# Fitting a nanobody to a bacterial DUF2764 family protein

A glutamate on one helix of the target, a bacterial DUF2764 family protein, forms hydrogen bonds with a run of CDR2 residues in the starting nanobody. All structures and binding effects here are computed rather than measured, and may be mistaken.

Target: MDKYIYFAAQLPLLVFDKEPALTINDFLEEGRKWLSDADYALLSAVSINSTEPTGNDPAALREFKLYEKMLRDELVLYRQSLKTRQEHKPRLFAPATLKEGNPLDVEKKLLQLRWYLLSELEFGHYSDIEFLVLYYLKLQILQRLQRFDREKGKEKFLTYTELAYEQD

Starting nanobody: EVQLVESGGRLVRTGGSLRLSCAASGSTSSIRMMGWFRQAPGKEREVVALIFTKTLETWHADFVKGRFTISRDNAKNTVYLQMNSLKPEDTAVYYCAAWRFGRARGYWGQGTQVTVSS

Predicted structure:
Amino acid sequence: MDKYIYFAAQLPLLVFDKEPALTINDFLEEGRKWLSDADYALLSAVSINSTEPTGNDPAALREFKLYEKMLRDELVLYRQSLKTRQEHKPRLFAPATLKEGNPLDVEKKLLQLRWYLLSELEFGHYSDIEFLVLYYLKLQILQRLQRFDREKGKEKFLTYTELAYEQD
Amino acid sequence: EVQLVESGGRLVRTGGSLRLSCAASGSTSSIRMMGWFRQAPGKEREVVALIFTKTLETWHADFVKGRFTISRDNAKNTVYLQMNSLKPEDTAVYYCAAWRFGRARGYWGQGTQVTVSS
């Protein structure tokens, strides 16, 4: 049911790997004005960092958490295969993708997969609590990408500094 | 239960093109993602491309560099891999895969052989 049409209509479009026009704090502050107490409590507790199911998770959030656990389990298996030199048989993606670039580049690829799943789960949700939960998860992905880009720039800067220092 | 059947693998010359098909049947209504994987002799299985079933968003591995394109026919529960500018390195068994939920293991087809000759 599209309970929050007016709130959802105000939300800017989110684009993967672009700085959003809306901060998480702005989103939550505006959400408090529109959402019921129960829905706001649900929304504000949602975290991209948590995979533990709760009894009141909406169906889309529950499915996202199951996907996230599957992805994390595959990463554990992949990392174990590198230590033991055993072939990893991927369930979701191949180890060759994980070998490309530094760990921050791999994290960005994994966030893009999460973004695509969140977009898939949005199907049929336009202004209900499930839409808002998925939107909030996308905002959290964008926040992590901003931190990732800062860390990637720091790595490149330190590398250049090391090269210049050694040449001197 | 979901069954995946690949088809279209064959011998082609370097620089040639080939289209693989994967027909999904059975309890397919909640499949969220499908994809193509490949395994060459003596190498580990690797992801080639993924597609989400509702949004049709796609992801492609860097090593295909726009030579391969995954697509889906919504009406037929069929996923395709269009393979252009084929190289001998693309020689492999190509597998179709599908996922219903994050907790369950994916469904896998039996594979279709692609051989690229010089």

Numbering is sequential along each chain, not by an antibody scheme. Each variant changes the nanobody and is compared with the parent sequence, the best design so far.

## Variant 1

In CDR3, W99 lies against target R91 and L92 and hydrogen-bonds to the R91 backbone. What does W to M at position 99 do?

Prediction: It ranks better and becomes the parent sequence. Methionine gives up the hydrogen bond and touches target M70 and L92, while binder R105 no longer sits close to the like-charged target R91. A flexible side chain may suit this nonpolar patch better.

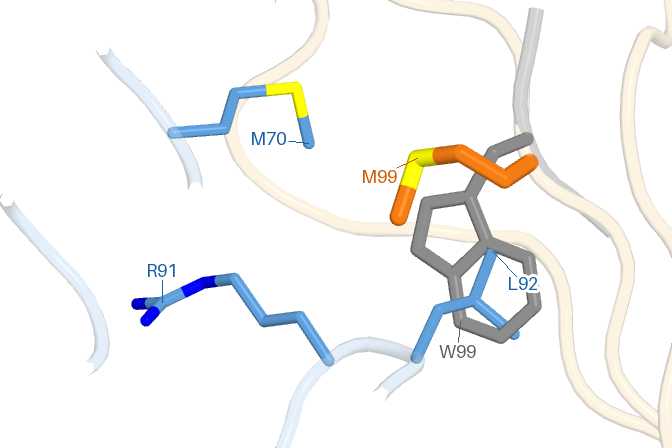
W to M at position 99, with the old side chain gray, the new one orange and target M70, R91 and L92 blue. Only one of the repeated predictions is pictured each time, with dashes for its possible hydrogen bonds; the discussion ignores those that don't recur across predictions.

## Variant 2

Binder R32 forms a salt bridge with target E63, while F52, E57 and F101 together cover target E63, Y67, Y116, L117 and E120. How do R to L at position 32, F to I at 52, E to Q at 57 and F to K at 101 fare?

Prediction: Together they rank far worse, with no reliable binding arrangement. Losing two aromatic rings and a salt bridge is a plausible cause.

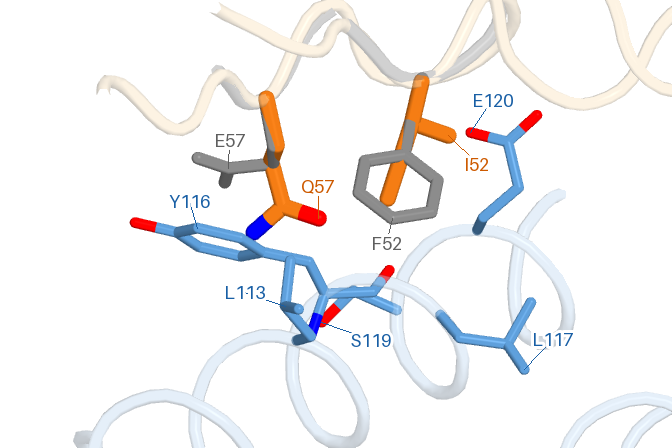
F to I at 52 and E to Q at 57, overlaid on the parent's pose near target Y116 and E120.

## Variant 3

Binder R32 pairs with target E63, E57 touches target Y116, M99 meets target M70 and L92, and G102 grazes target L66 and M70. What follows from R to S at position 32, E to I at 57, M to F at 99 and G to A at 102?

Prediction: The combination is predicted to be severely damaging. No dependable complex emerges, so contacts cannot single out a cause.

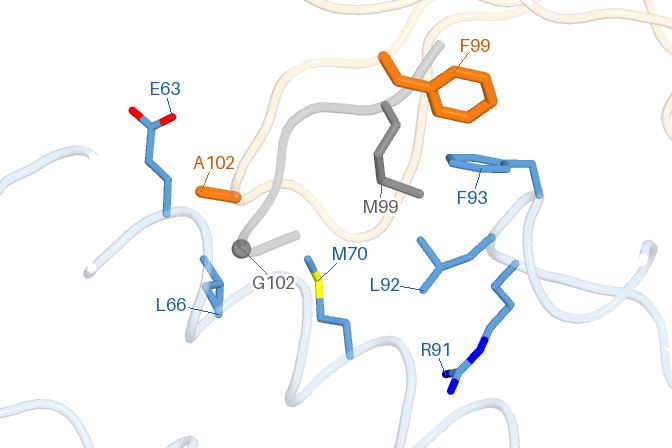
M to F at 99 and G to A at 102, near target M70 and L92.

## Variant 4

Binder F101 rests on target E63, Y67 and L117. What is the effect of F to N at position 101?

Prediction: This change alone ranks far worse and leaves the docking uncertain. Small, polar asparagine probably cannot replace the ring's nonpolar packing.

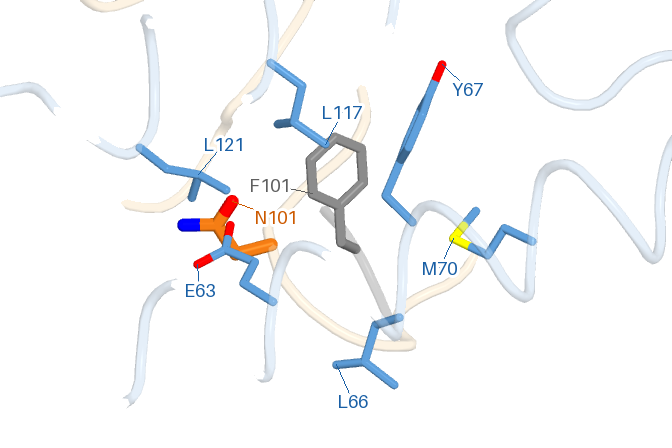
F to N at 101, overlaid on the parent's pose near target Y67 and L117.

## Variant 5

Binder F52, K54 and W59 span target T97, L113, Y116, L117, E120 and F123, while A98 brushes target L92. What about F to M at position 52, K to D at 54, W to S at 59 and A to K at 98?

Prediction: The variant ranks far worse and cannot be placed reliably. Aromatic surface is lost, and the aspartate may repel target E120.

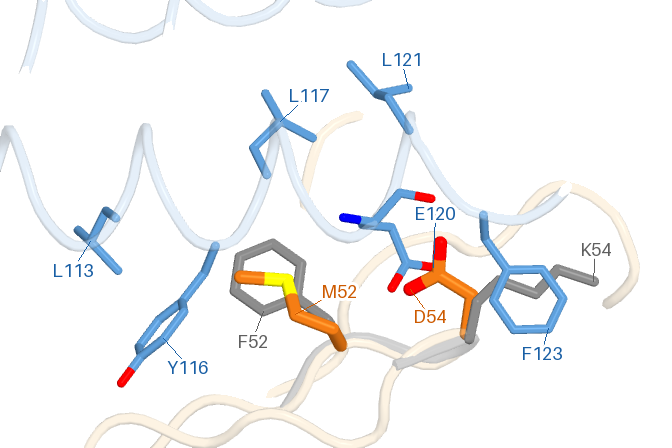
F to M at 52 and K to D at 54, overlaid on the parent's pose near target E120 and F123.

## Variant 6

Binder K54 contacts target E120 and F123, M99 and F101 cover the patch around target L92 and Y67, and R103 skims target M70. How do K to H at position 54, M to G at 99, F to H at 101 and R to M at 103 perform?

Prediction: They are predicted to be highly damaging, and the complex is unresolved. Stripping nonpolar bulk from CDR3 is a likely contributor.

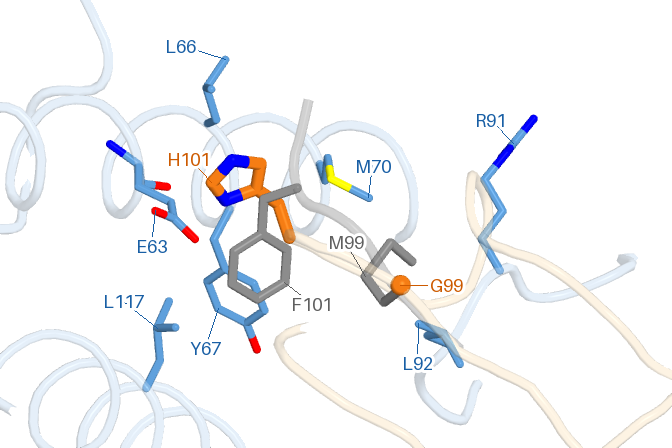
M to G at 99 and F to H at 101, overlaid on the parent's pose near target Y67 and L92.

## Variant 7

Binder R32 pairs with target E63, M99 touches target M70 and L92, and R105 just reaches target R91. What happens with R to N at position 32, M to V at 99 and R to Y at 105?

Prediction: This set ranks far worse, without a trustworthy pose. Asparagine cannot keep the salt bridge, and valine may be too short.

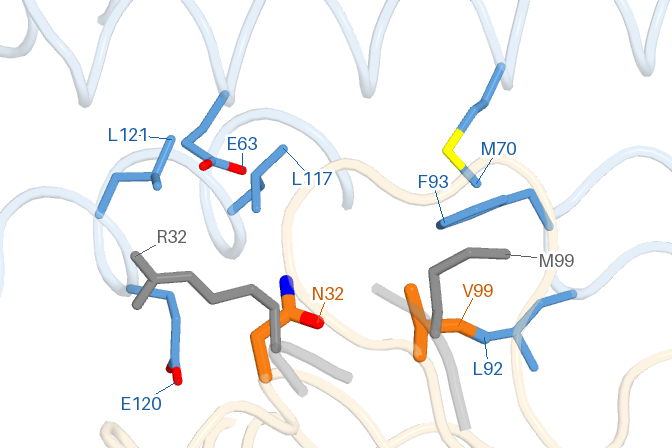
R to N at 32 and M to V at 99, near target E63 and L92.

## Variant 8

Binder M33 touches target L92, F52 lies on target Y116, L117 and E120, T53 hydrogen-bonds to that glutamate, and R105 grazes target R91. Where do M to V at position 33, F to Y at 52, T to H at 53 and R to E at 105 rank?

Prediction: Far worse, with no clear docking. Larger side chains at 52 and 53 might crowd the target helix.

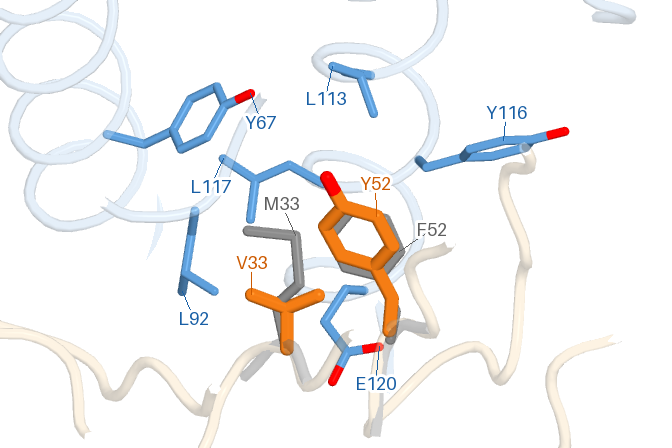
M to V at 33 and F to Y at 52, overlaid on the parent's pose near target L92 and Y116.

## Variant 9

Binder K54 contacts target E120 and F123, E57 meets target Y116, and M99 meets target M70 and L92. What do K to R at position 54, E to Q at 57 and M to W at 99 do?

Prediction: They are predicted to be tolerated, ranking about level, and the parent sequence stays. Arginine and glutamine keep the old contacts, and tryptophan regains its hydrogen bond to target R91. Since methionine outranks tryptophan in variant 1, the other changes may compensate.

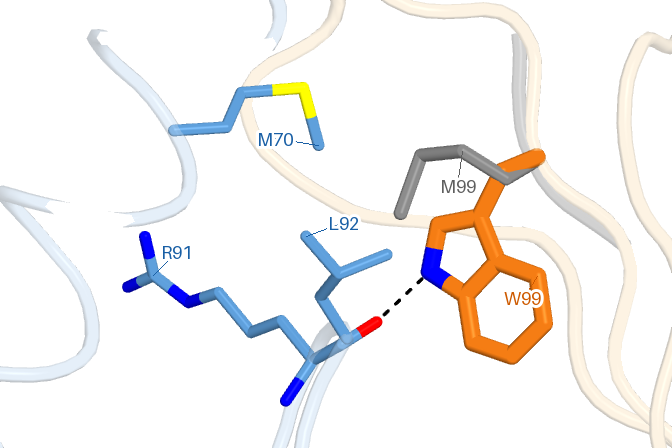
M to W at 99, near target M70, R91 and L92.

## Variant 10

Binder F52 and F101 flank target L117, A97 touches target L92, and G102 brushes target L66 and M70. How do F to M at position 52, A to D at 97, F to V at 101 and G to A at 102 compare?

Prediction: They rank far worse, giving no credible complex. Missing rings and a charge beside a leucine could both contribute.

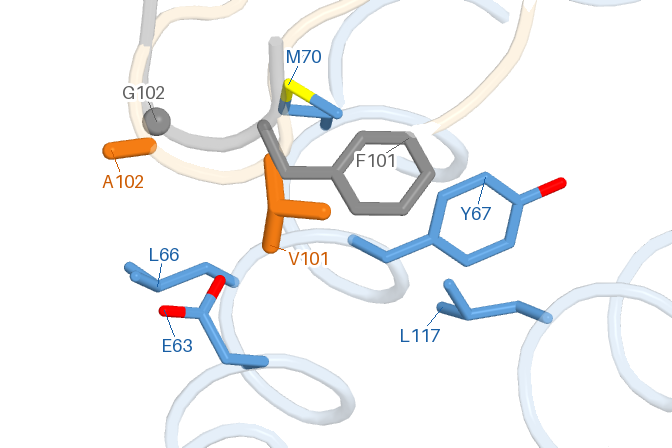
F to V at 101 and G to A at 102, near target E63 and Y67.

## Variant 11

Binder T53 hydrogen-bonds to target E120, E57 rests on target Y116, and G102 skims target L66 and M70. What comes of T to P at position 53, E to I at 57 and G to A at 102?

Prediction: The variant ranks far better, and all three changes carry forward. The pose shifts: proline only grazes target E120, isoleucine lies on Y116 and alanine meets E63. Binder R32 gains target L121, while V47 and W108 lose target A94 and R91, respectively.

Proline may stiffen CDR2, and isoleucine may suit the tyrosine ring, but no change is isolated. The changes at 57 and 102 also appear in variant 3, so context matters.

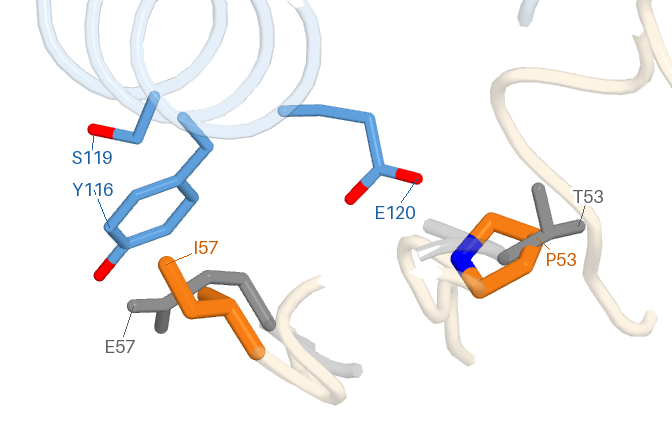
T to P at 53 and E to I at 57, near target Y116 and E120.

## Variant 12

Binder R32 contacts target E63 and L121, F52 covers target Y116, L117 and E120, and W59 touches target L113. What about R to I at position 32, F to I at 52 and W to Y at 59?

Prediction: These are predicted to be very damaging, with no settled pose. Hydrophobicity alone apparently cannot replace the original charge and shapes.

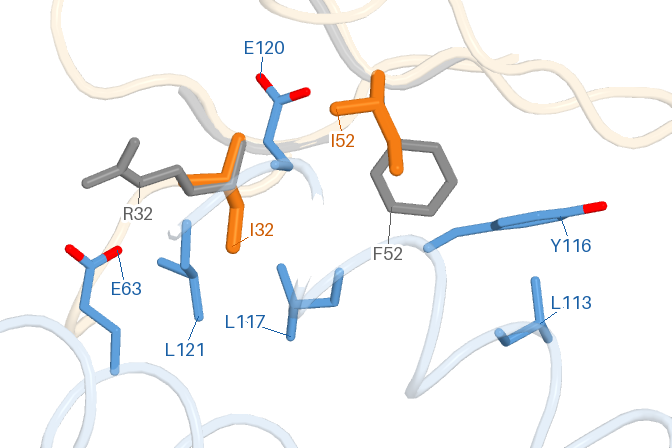
R to I at 32 and F to I at 52, overlaid on the parent's pose near target E63 and Y116.

## Variant 13

Binder A102 sits against target E63. How does A to R at position 102 fare?

Prediction: It ranks about the same and is not kept. Arginine touches target E63 without forming a salt bridge, which may be why its charge adds nothing evident.

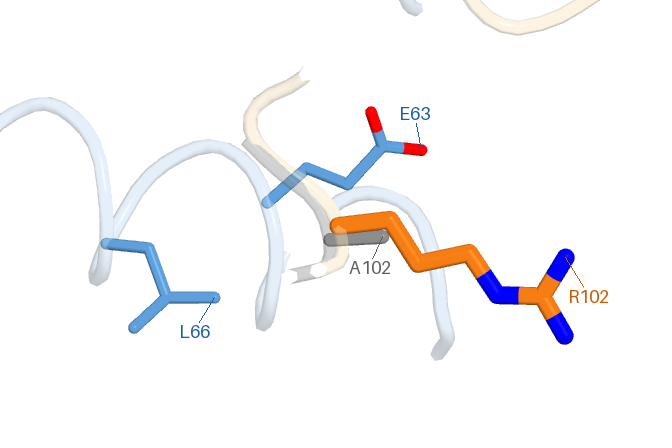
A to R at 102, near target E63 and L66.

## Variant 14

Binder I31 and R100 have no consistent target contact, T58 grazes target Y116, and A104 brushes target L66 and M70. What follows from I to V at position 31, T to P at 58, R to D at 100 and A to S at 104?

Prediction: The set is predicted to be advantageous and joins the parent sequence. These positions remain peripheral, so their own contacts do not explain the gain. Elsewhere, binder Q39 gains a hydrogen bond to target E87, D62 touches target E100, and M99 loses target M70.

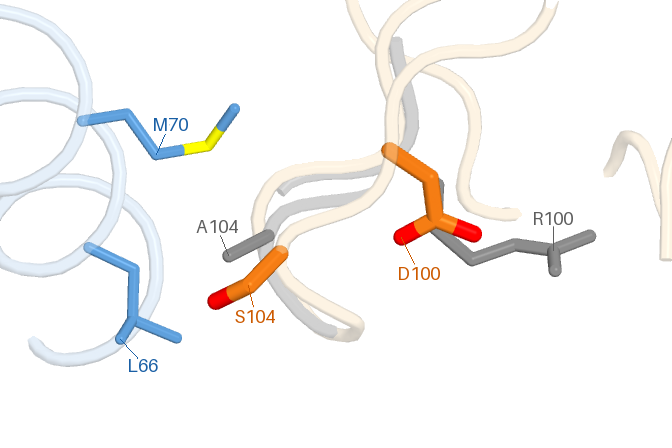
R to D at 100 and A to S at 104, with target L66 and M70.

## Variant 15

Binder R32 forms a salt bridge with target E63 and leans on target E120 and L121. What does R to M at position 32 do?

Prediction: It ranks worse. Methionine keeps target E120 and L121 but loses E63, while binder W59 gains target Y116. The missing charge pair is the likely cost.

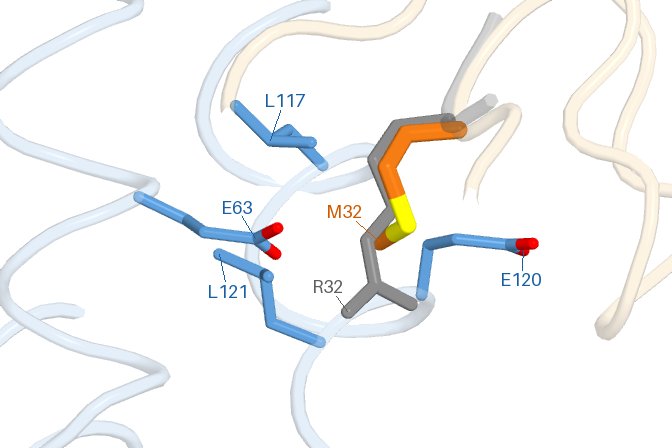
R to M at 32, near target E63, E120 and L121.

## Variant 16

Binder L50 touches target F93, P53 skims target E120, and K54 contacts target E120 and F123. How do L to D at position 50, P to Y at 53 and K to F at 54 perform?

Prediction: They rank far worse, leaving the placement in doubt. Aspartate may be unwelcome against target F93, and the new rings may crowd CDR2.

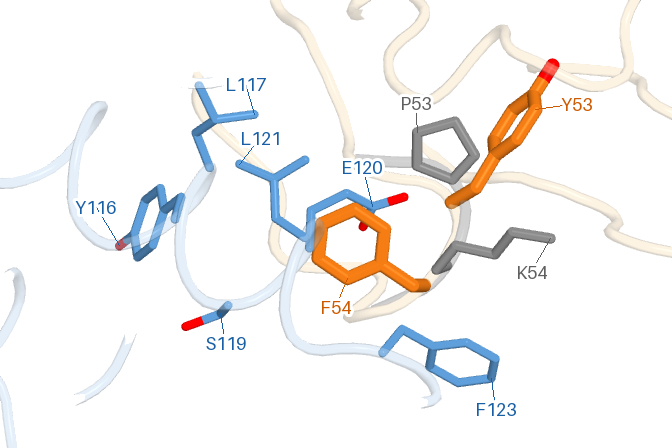
P to Y at 53 and K to F at 54, overlaid on the parent's pose near target E120 and F123.

## What this target wants

The best design is variant 14, which includes the changes from variants 1 and 11. It ranks far better than the start, with a confidently predicted interface.

Best sequence: EVQLVESGGRLVRTGGSLRLSCAASGSTSSVRMMGWFRQAPGKEREVVALIFPKTLIPWHADFVKGRFTISRDNAKNTVYLQMNSLKPEDTAVYYCAAMDFARSRGYWGQGTQVTVSS

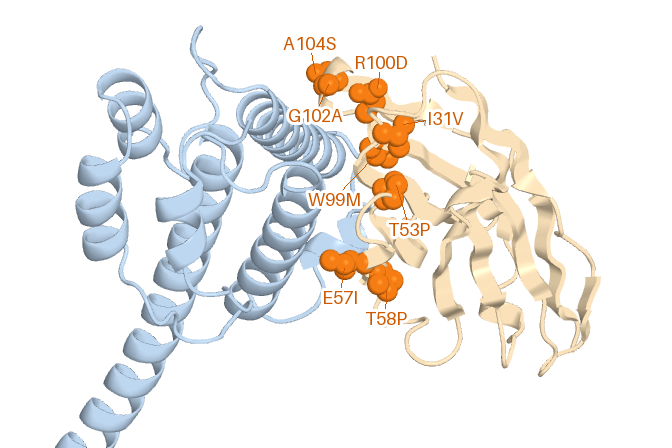
The final complex, with the target pale blue, the binder pale orange and side chains that differ from the start as orange spheres.

Single changes give the clearest guidance: the predictions favor phenylalanine at binder position 101 against target Y67 and L117, arginine at 32 for target E63, and methionine at 99 beside target L92.

In CDR2, the favored model lays F52, I57 and W59 along target L113, Y116 and L117, while binder K54 and T55 hydrogen-bond to target E120. Isoleucine at 57, prolines at 53 and 58, and the other retained changes have support only in groups. Arginine appears tolerated at 54 and 102.

The predictions argue against a small polar residue at 101 and against losing the positive charge at 32. Less certainly, they disfavor replacing the phenylalanine at 52 or placing charges at 50, 97 or 98, beside the target's nonpolar L92 and F93.